Changing a minibinder against ribosomal protein uL18

The target, bacterial large ribosomal subunit protein uL18: MKLNKNKNIIKLLNKKNLPILKVFRSLTNIYSQVIDDKGKVLVSSNSLKLKNVSKNDQAVYVGNDIAEKCLNKKIKQVVFDRGSFRYIGRIKTLADSARSKGLKI

The starting binder, 83 residues long: SLKKEIFNQLRALIKILRGSKKDKKKAKKLRKRIKKILKKAKRKGMSDEEIDDAIISAIFYFNPSKETVKELMKDIEKELKKL

Predicted structure:
């Protein structure tokens, strides 16, 4: 517990105190939030209200949407935090879509 | 506050779902309580977005495994879409 939440390790990895783009997925949806270094949610996006959209297209939508919301708030760069999810599939698609929209990850 | 109540109920449910021996009866009771608190939040004037963000923020805070997220969101997503 101490090693996983050591403030010095987190600060070393994020020298610019950049906002953190957090993502997770369920079986049917994908979720994202961008938080500041104090844990405050700056912007969010998810697929809950999308109808008849494939899982891959949900990830594209959420990636584009979270990037647009970031850029509208002058957030140009984030640190990507995938949590316990592997950087493949819908998680990677979300990140790639956000990069294509102009967000530095 | 209602956000704090949502957070605490999700904490309890996540702890049950993380256990090596899941207590399905207790988990069912907690899911019913979460449904009630979400309805209460809407009656008390929380917007659909505020309710969604409260649930999602709690998930990110507790950082559960993908298996736990799968179990947790099965019923909660159904309720979130109804709001």
């Amino acid at each position: 517990m101490k090693l996983n939440k050591n403030k010095n390790i987190i600060k070393l990895l994020n020298k610019k105190n950049l906002p953190i783009l957090k993502v997770f997925r369920s079986l049917t949806n994908i979720y994202s939030q961008v938080i500041d270094d104090k844990g405050k949610v700056l912007v969010s996006s998810n697929s809950l209200k999308l109808k008849n959209v494939s899982k891959n297209d949900q990830a594209v939508y959420v990636g584009n949407d979270i990037a647009e919301k970031c850029l509208n708030k002058k957030i140009k760069q984030v640190v990507f935090d995938r949590g316990s999810f592997r950087y493949i599939g819908r998680i990677k698609t979300l990140a790639d879509s956000a990069r294509s929209k102009g967000l530095k990850i | 506050s209602l956000k704090k109540e949502i957070f605490n109920q999700l904490r309890a449910l996540i702890k049950i779902l993380r256990g090596s021996k899941k207590d399905k009866k207790k988990a069912k009771k907690l899911r019913k309580r979460i449904k009630k608190i979400l309805k209460k939040a809407k009656r008390k004037g929380m917007s659909d977005e505020e309710i969604d963000d409260a649930i999602i923020s709690a998930i990110f805070y507790f950082n559960p495994s993908k298996e736990t997220v799968k179990e947790l969101m099965k019923d909660i997503e159904k309720e979130l879409k109804k709001l």

The site spans the target's strand residues Lys22 to Arg25, Tyr31 to Gln33, Ser44 and Asn46, and nearby loops carrying Ser26 to Asn29, Leu48, Ser84 and Phe85. The binder meets it mainly with its third and fourth helices. All structures here are computed, and so are the binding effects read from them; nothing is measured. Each step changes the best binder so far, the current lead.

Should Ser57Ala/Phe60Met/Lys66Glu/Glu77Asp bind worse than the starting design? Yes, it is predicted to bind far worse, with no reliable placement on the target. Alanine cannot make Ser57's hydrogen bond to target Gln33, and methionine lacks the ring that Phe60 lays against target Phe24 and its neighbors. Lys66, beside target Phe85, reverses charge, and aspartate shortens Glu77's reach toward target Ser26, Thr28, Asn29 and Tyr31. Any of these could be responsible.

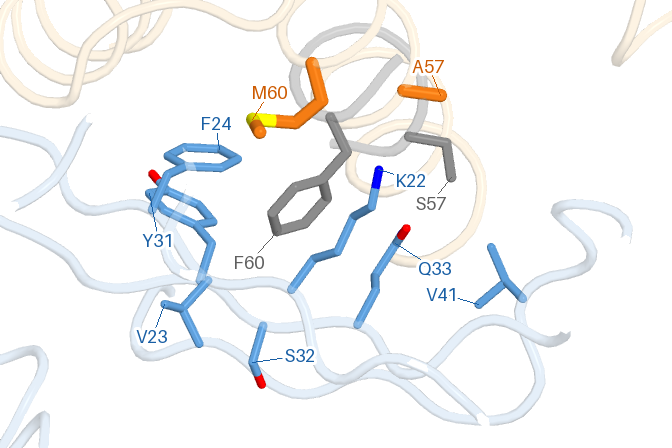
Phe60Met and Ser57Ala overlaid on the earlier pose near target Phe24 and Gln33, with old side chains gray, new ones orange and target residues blue. Each close-up shows one of several predicted models, with close polar atoms joined by dashes; the description keeps to bonds found in a majority of the models.

Will the target be held less tightly after Lys70Phe? No, far more tightly in the prediction. Lys70, on the fourth helix, rests only against target Leu27, whereas phenylalanine also reaches target Arg25, Ser26 and Phe85. The ring probably buries more surface, and it removes a positive charge from a positively charged neighborhood. This variant becomes the current lead.

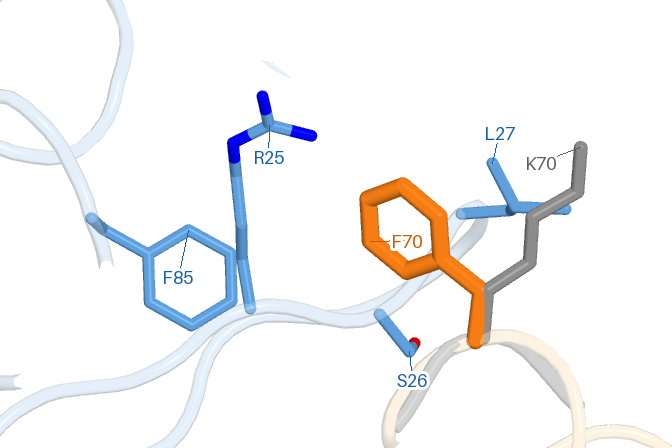
Lys70Phe with target Arg25, Ser26, Leu27 and Phe85.

Might Glu77Tyr be expected to bind more poorly? Yes, much poorer binding is expected, and the complex becomes uncertain. Glu77, farther along the fourth helix, hydrogen-bonds to target Ser26, Thr28, Asn29 and Tyr31. A single hydroxyl on a bulky ring is unlikely to replace a carboxylate that accepts bonds from several directions.

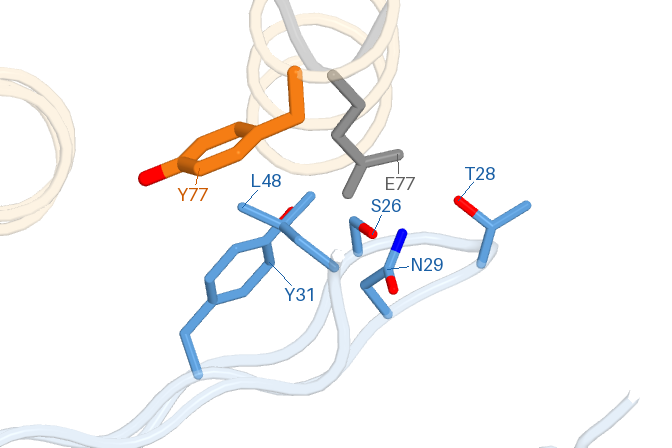
Glu77Tyr on the earlier pose, beside target Ser26, Thr28, Asn29 and Tyr31.

Should Arg18Leu/Ile56Val/Ile59Asp/Phe60Leu bind worse than the current lead? Yes, far worse by prediction, with no dependable docking. Arg18 has no lasting target contact, but Ile56, Ile59 and Phe60, on the third helix, all touch target Phe24. Shrinking two and charging the other plausibly spoils this hydrophobic cluster, though their effects cannot be separated.

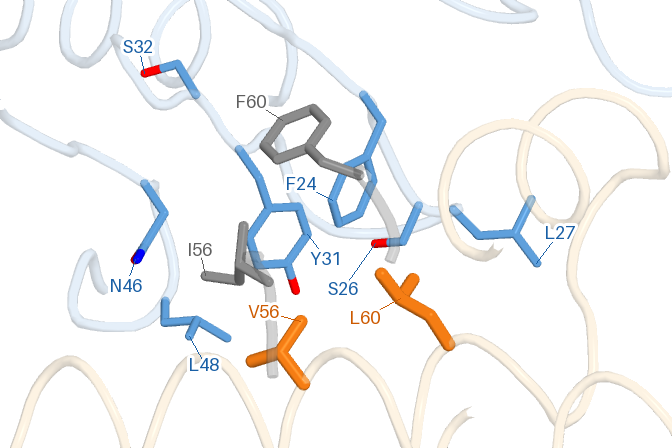
Phe60Leu and Ile56Val on the earlier pose, near target Phe24 and Tyr31.

Does Asn63Leu loosen the hold on the target? Yes, the modelled hold is far weaker, and no convincing arrangement emerges. Asn63, in the loop between the third and fourth helices, only grazes target Leu3, Gly83 and Ser84, which hardly explains so large a loss. Asparagine may help shape this turn in a way leucine cannot.

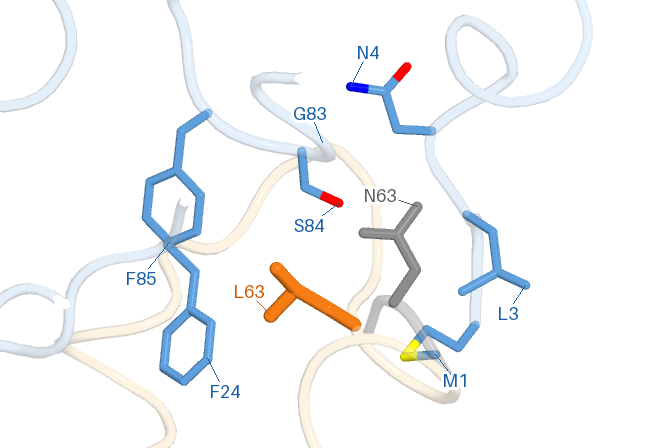
Asn63Leu on the earlier pose, near target Leu3, Gly83 and Ser84.

Might Ile56Met/Phe60His/Tyr61Leu/Glu77Met bind more poorly? Yes, it is expected to bind much more poorly, and its position is unresolved. Histidine puts a smaller, more polar ring against target Phe24, and methionine cannot reproduce Glu77's hydrogen bonds. Ile56 also becomes more flexible, while Tyr61 has no regular contact to lose. The cause could be shared.

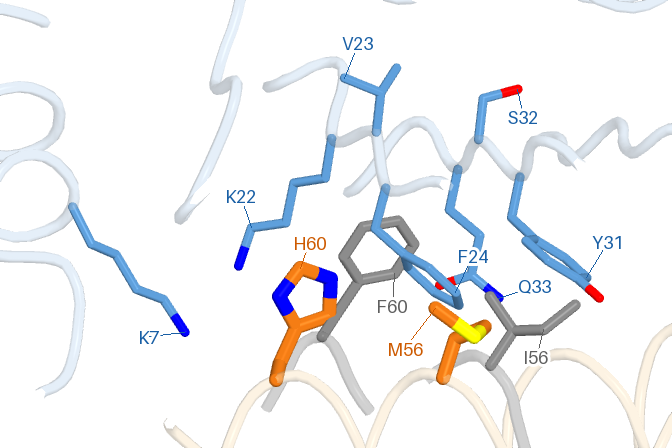
Phe60His and Ile56Met on the earlier pose, near target Phe24, Tyr31 and Gln33.

Should Lys66Gly bind worse than the current lead? Yes, it is predicted to be far worse, without a trustworthy complex. Lys66 lies near the like charge of target Arg25, so removing it might seem helpful. But it also leans on target Phe85, and glycine both gives up that packing and tends to destabilize helices. Those costs may outweigh any relief from repulsion.

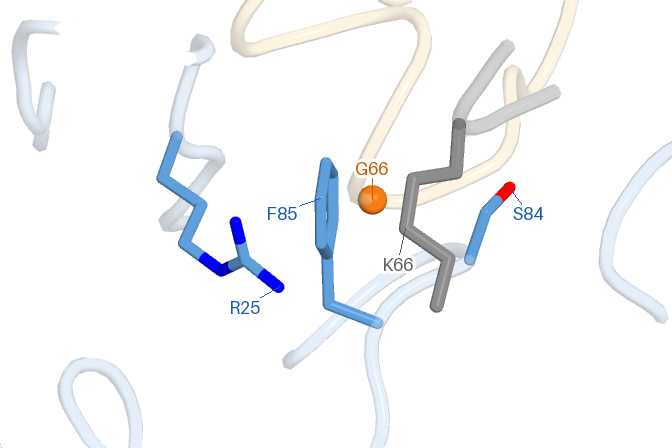
Lys66Gly on the earlier pose, with target Arg25, Ser84 and Phe85.

Will the target be bound less tightly after Asp53Gln/Phe62Leu/Asn63Val/Phe70Trp? Yes, far less tightly in the model, and the binder shifts. Gln53 touches target Val41 in place of Asp53's hydrogen bond to target Ser44. Trp70 keeps only target Leu27 among Phe70's partners, perhaps because the larger ring fits badly. Val63 reaches target Phe24, and position 62 stays clear of the interface. Binder Ile56 slides from target Phe24 and Gln33 to Asn46, and a salt bridge from binder Asp48 to target Lys49 gives way to one from binder Glu49 to target Lys69. The new contacts apparently fail to repay the losses.

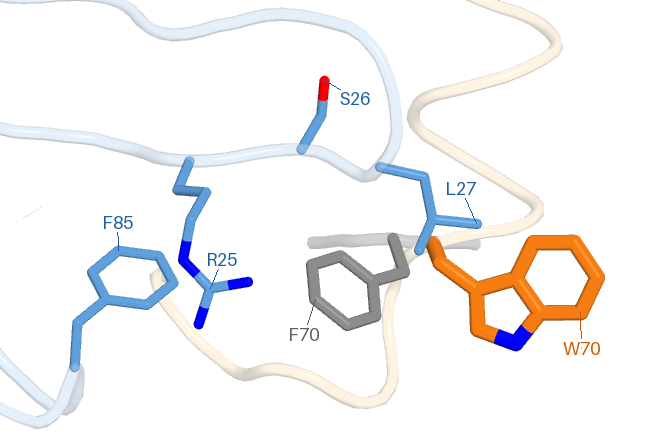
Phe70Trp with target Arg25, Ser26, Leu27 and Phe85.

Might Arg18Met/Ile56Lys/Met73Gln/Glu77Gln be expected to bind more poorly? Yes, predicted binding falls sharply, with no settled placement. Arg18 sits apart from the target, but Lys56 brings charge to a site against target Phe24 and Tyr31, and Gln73 makes the contact with target Ser26 and Tyr31 more polar. Gln77 keeps glutamate's length while swapping an acceptor oxygen for a donor group. No one change can be singled out.

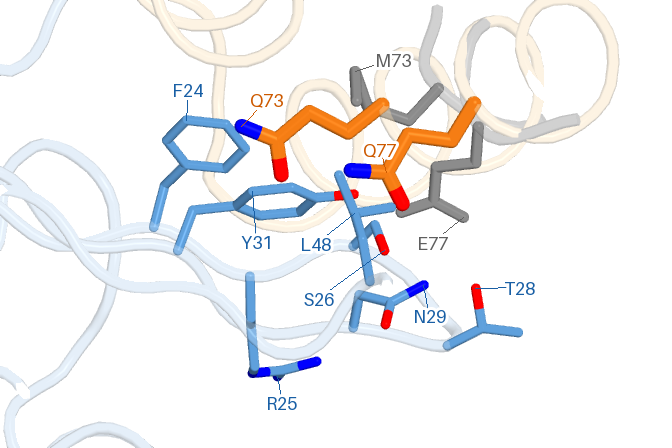
Glu77Gln and Met73Gln on the earlier pose, near target Ser26, Thr28, Asn29 and Tyr31.

Should Ile59Thr/Phe60Met/Tyr61Lys/Asn63Ser bind worse than the current lead? Yes, the prediction is far worse and offers no credible docking. Thr59 and Met60 would give target Phe24 a more polar, less aromatic partner surface, while Ser63 alters the adjoining loop. Tyr61 makes no persistent contact, so the other changes are likelier causes.

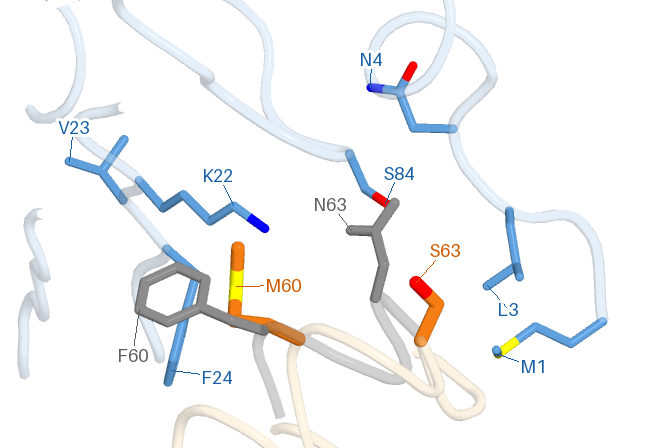
Phe60Met and Asn63Ser on the earlier pose, near target Leu3, Phe24 and Ser84.

Is the target held less tightly after Glu77Pro? Yes, far less tightly as computed, and the binder's location is in doubt. Proline cannot supply the hydrogen bonds to the target's Ser26 to Tyr31 stretch, and it may also kink the fourth helix.

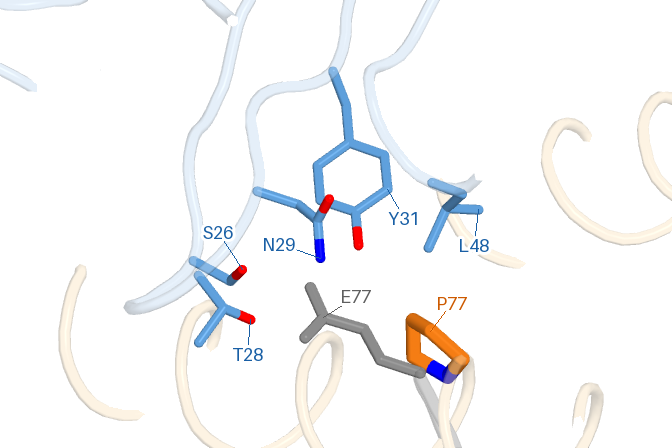
Glu77Pro on the earlier pose, beside target Ser26, Thr28, Asn29 and Tyr31.

Might Glu77Leu bind more poorly? Yes, much poorer binding is expected, again without a reliable complex. Leucine suits helices well, so this loss points to the missing carboxylate more than to a damaged backbone. A hydrophobic side chain would leave the target's polar groups here without their partner.

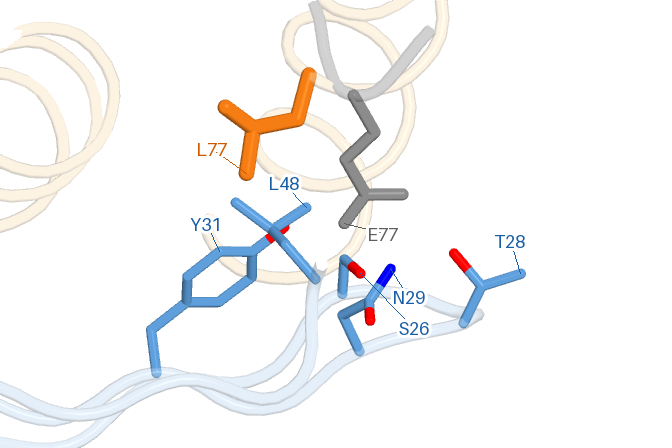
Glu77Leu on the earlier pose, beside target Ser26, Thr28, Asn29 and Tyr31.

Should Asp53Ser/Ile56Leu/Pro64Tyr/Val69Asp bind worse than the current lead? Yes, it is modelled as far worse, with an uncertain placement. Ser53 may not reach target Ser44, and Leu56 reshapes a contact with target Phe24. Tyr64 replaces a rigid loop residue whose backbone hydrogen-bonds to target Ser84. Asp69 puts charge where valine meets target Phe24, a plausible but unproven cause.

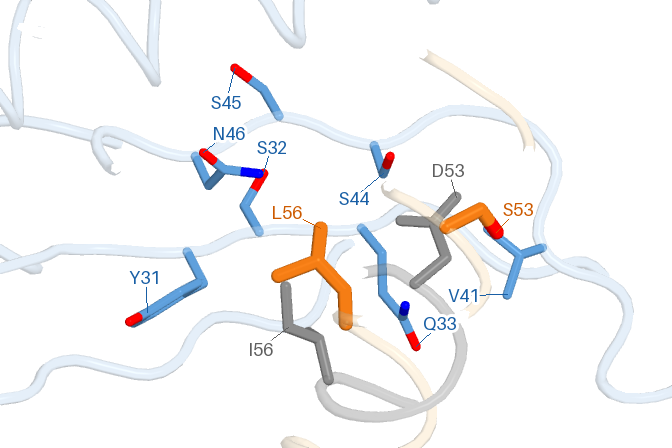
Ile56Leu and Asp53Ser near target Tyr31, Gln33, Ser44 and Asn46.

Will the target be bound less tightly after Arg18Lys/Pro64Asn/Ser65Pro/Glu77Asn? Yes, predicted binding is far weaker, and no firm arrangement appears. The change at 18 is conservative and off the interface. Moving proline from 64 to 65 could reshape the loop beside target Ser84, while Asn77 shortens and neutralizes a hydrogen-bonding side chain. Either could matter.

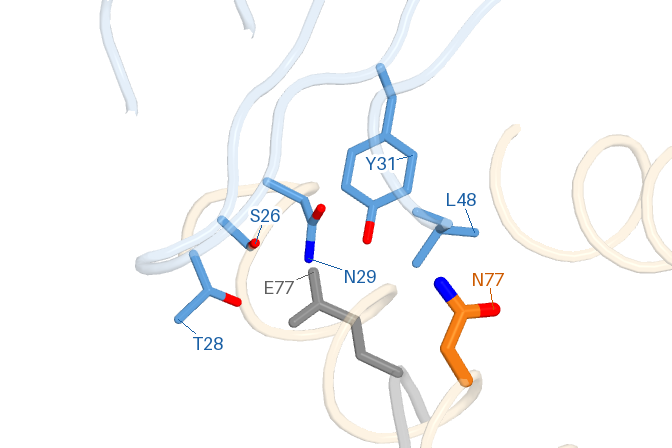
Glu77Asn on the earlier pose, near target Ser26, Thr28, Asn29 and Tyr31.

Might Glu77Asn alone be expected to bind more poorly? Yes, it too should bind far more poorly, with no dependable docking, so this change would suffice to explain the preceding result. Being polar is evidently not enough. The target's Ser26, Thr28, Asn29 and Tyr31 seem to need glutamate's reach, its charge, or both.

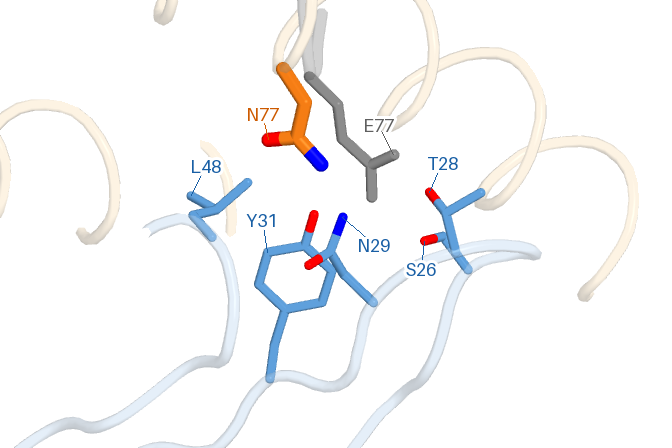
Glu77Asn by itself on the earlier pose, with target Ser26, Thr28, Asn29 and Tyr31.

Should Lys4Arg/Ile16Val/Arg18Ser/Ile56Ala bind worse than the current lead? No, it is predicted to bind far better. Positions 4, 16 and 18, on the first helix, make no sustained target contact before or after. Ala56 keeps target Phe24 but gives up isoleucine's contacts with target Tyr31 and Gln33. Binder Val69 now reaches target Phe85, while Glu77 loses its packing against target Tyr31 but keeps the hydrogen bond. A smaller residue at 56 may let the helices settle more closely, but the contacts do not clearly explain the gain, and no single change can take the credit. All four join Phe70 in the new current lead.

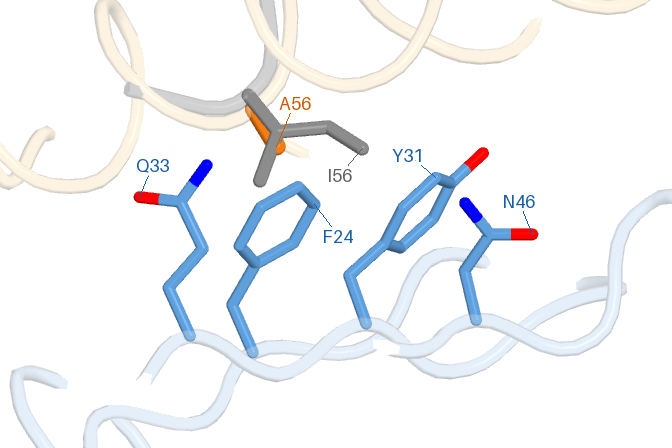
Ile56Ala with target Phe24, Tyr31, Gln33 and Asn46.

Is the target held less tightly after Leu80Ile? No, about equally tightly in the prediction. Both side chains, near the end of the fourth helix, merely brush target Leu48, so moving the branch probably matters little. The current lead keeps leucine.

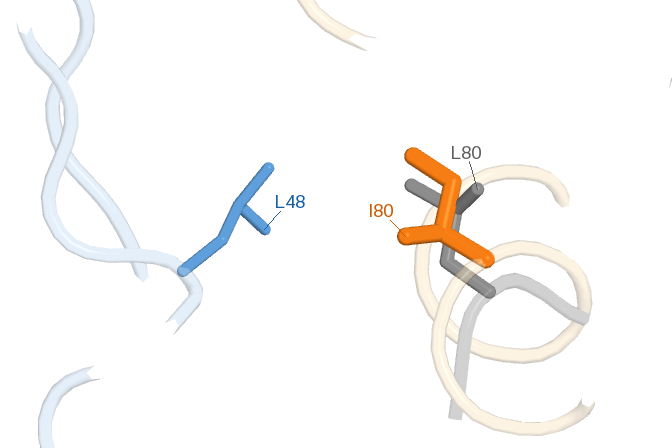
Leu80Ile beside target Leu48.

Might Glu49Asp/Ala56Leu/Phe60Ala/Glu77Leu bind more poorly? Yes, far poorer binding is expected, and the complex is unresolved. Glu49 has no stable contact, but Leu56 restores bulk beside target Phe24, and Ala60 strips away the ring lying across the target's strands. Leu77 removes the hydrogen bonds, a change that was very costly on its own in the previous lead.

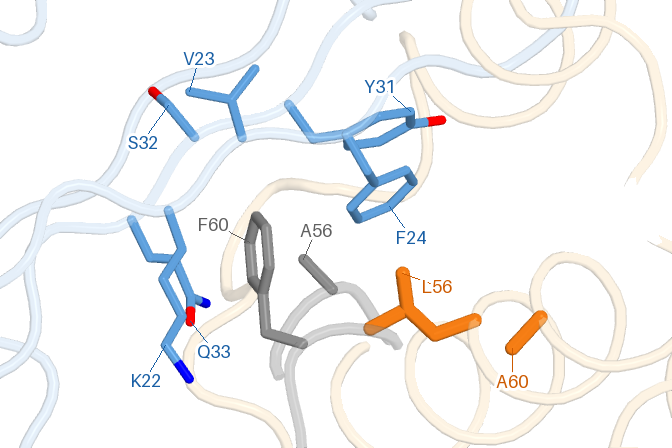
Phe60Ala and Ala56Leu on the earlier pose, near target Phe24, Tyr31 and Gln33.

Should Tyr61Lys bind worse than the current lead? No, predicted binding is about the same. Although next to Phe60 on the third helix, neither tyrosine nor lysine engages the target consistently, which probably explains the tolerance. The change is not carried forward.

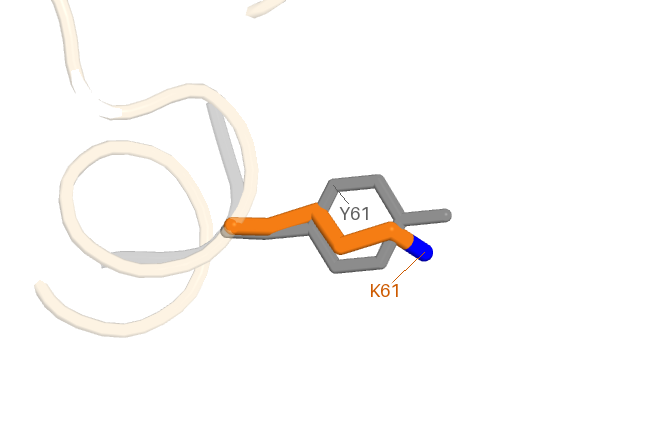
Tyr61Lys, with no target residue near enough to be drawn.

The best design overall carries Lys4Arg/Ile16Val/Arg18Ser/Ile56Ala/Lys70Phe. It is predicted to bind far better than the start, with a confidently modelled interface.

Its sequence is: SLKREIFNQLRALIKVLSGSKKDKKKAKKLRKRIKKILKKAKRKGMSDEEIDDAIASAIFYFNPSKETVFELMKDIEKELKKL

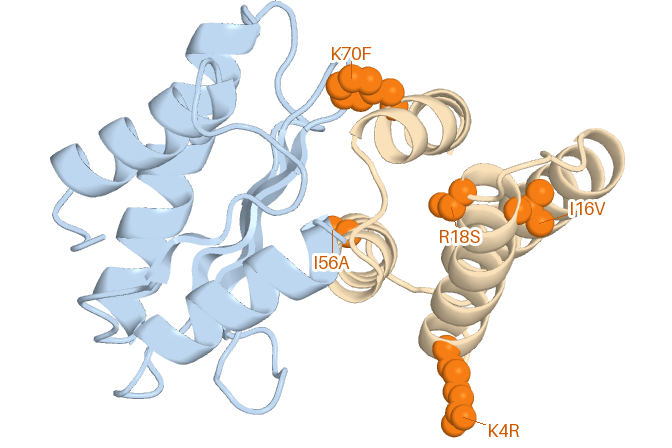
The final complex, with the target pale blue, the binder pale orange and side chains that differ from the start as orange spheres.

The predictions favor a hydrophobic surface around target Phe24, supplied by binder Ala56, Ile59, Phe60 and Val69, with Met73 against target Ser26 and Tyr31. Phe60 makes the broadest contact, and every variant replacing it fares badly, though always alongside other changes. The same caveat applies to the apparent benefit of a small residue at 56 and the cost of charge in this cluster. The clearest gain comes from phenylalanine at 70, against target Arg25, Ser26, Leu27 and Phe85; tryptophan, tried only in combination, does not reproduce it.

Around that core, the predictions favor specific polar partners. Binder position 77 wants glutamate, bonded to target Ser26, Thr28, Asn29 and Tyr31, since tyrosine, proline, leucine and asparagine each bring a large predicted loss alone. In the final model, binder Asp53 and Ser57 hydrogen-bond to target Ser44 and Gln33, and binder Asn63 and the Pro64 backbone to target Ser84. Leucine at 63 is disfavored, as is glycine at 66, where lysine rests on target Phe85. Binder positions 61 and 80 tolerate the one change each receives alone, but show no predicted gain from it.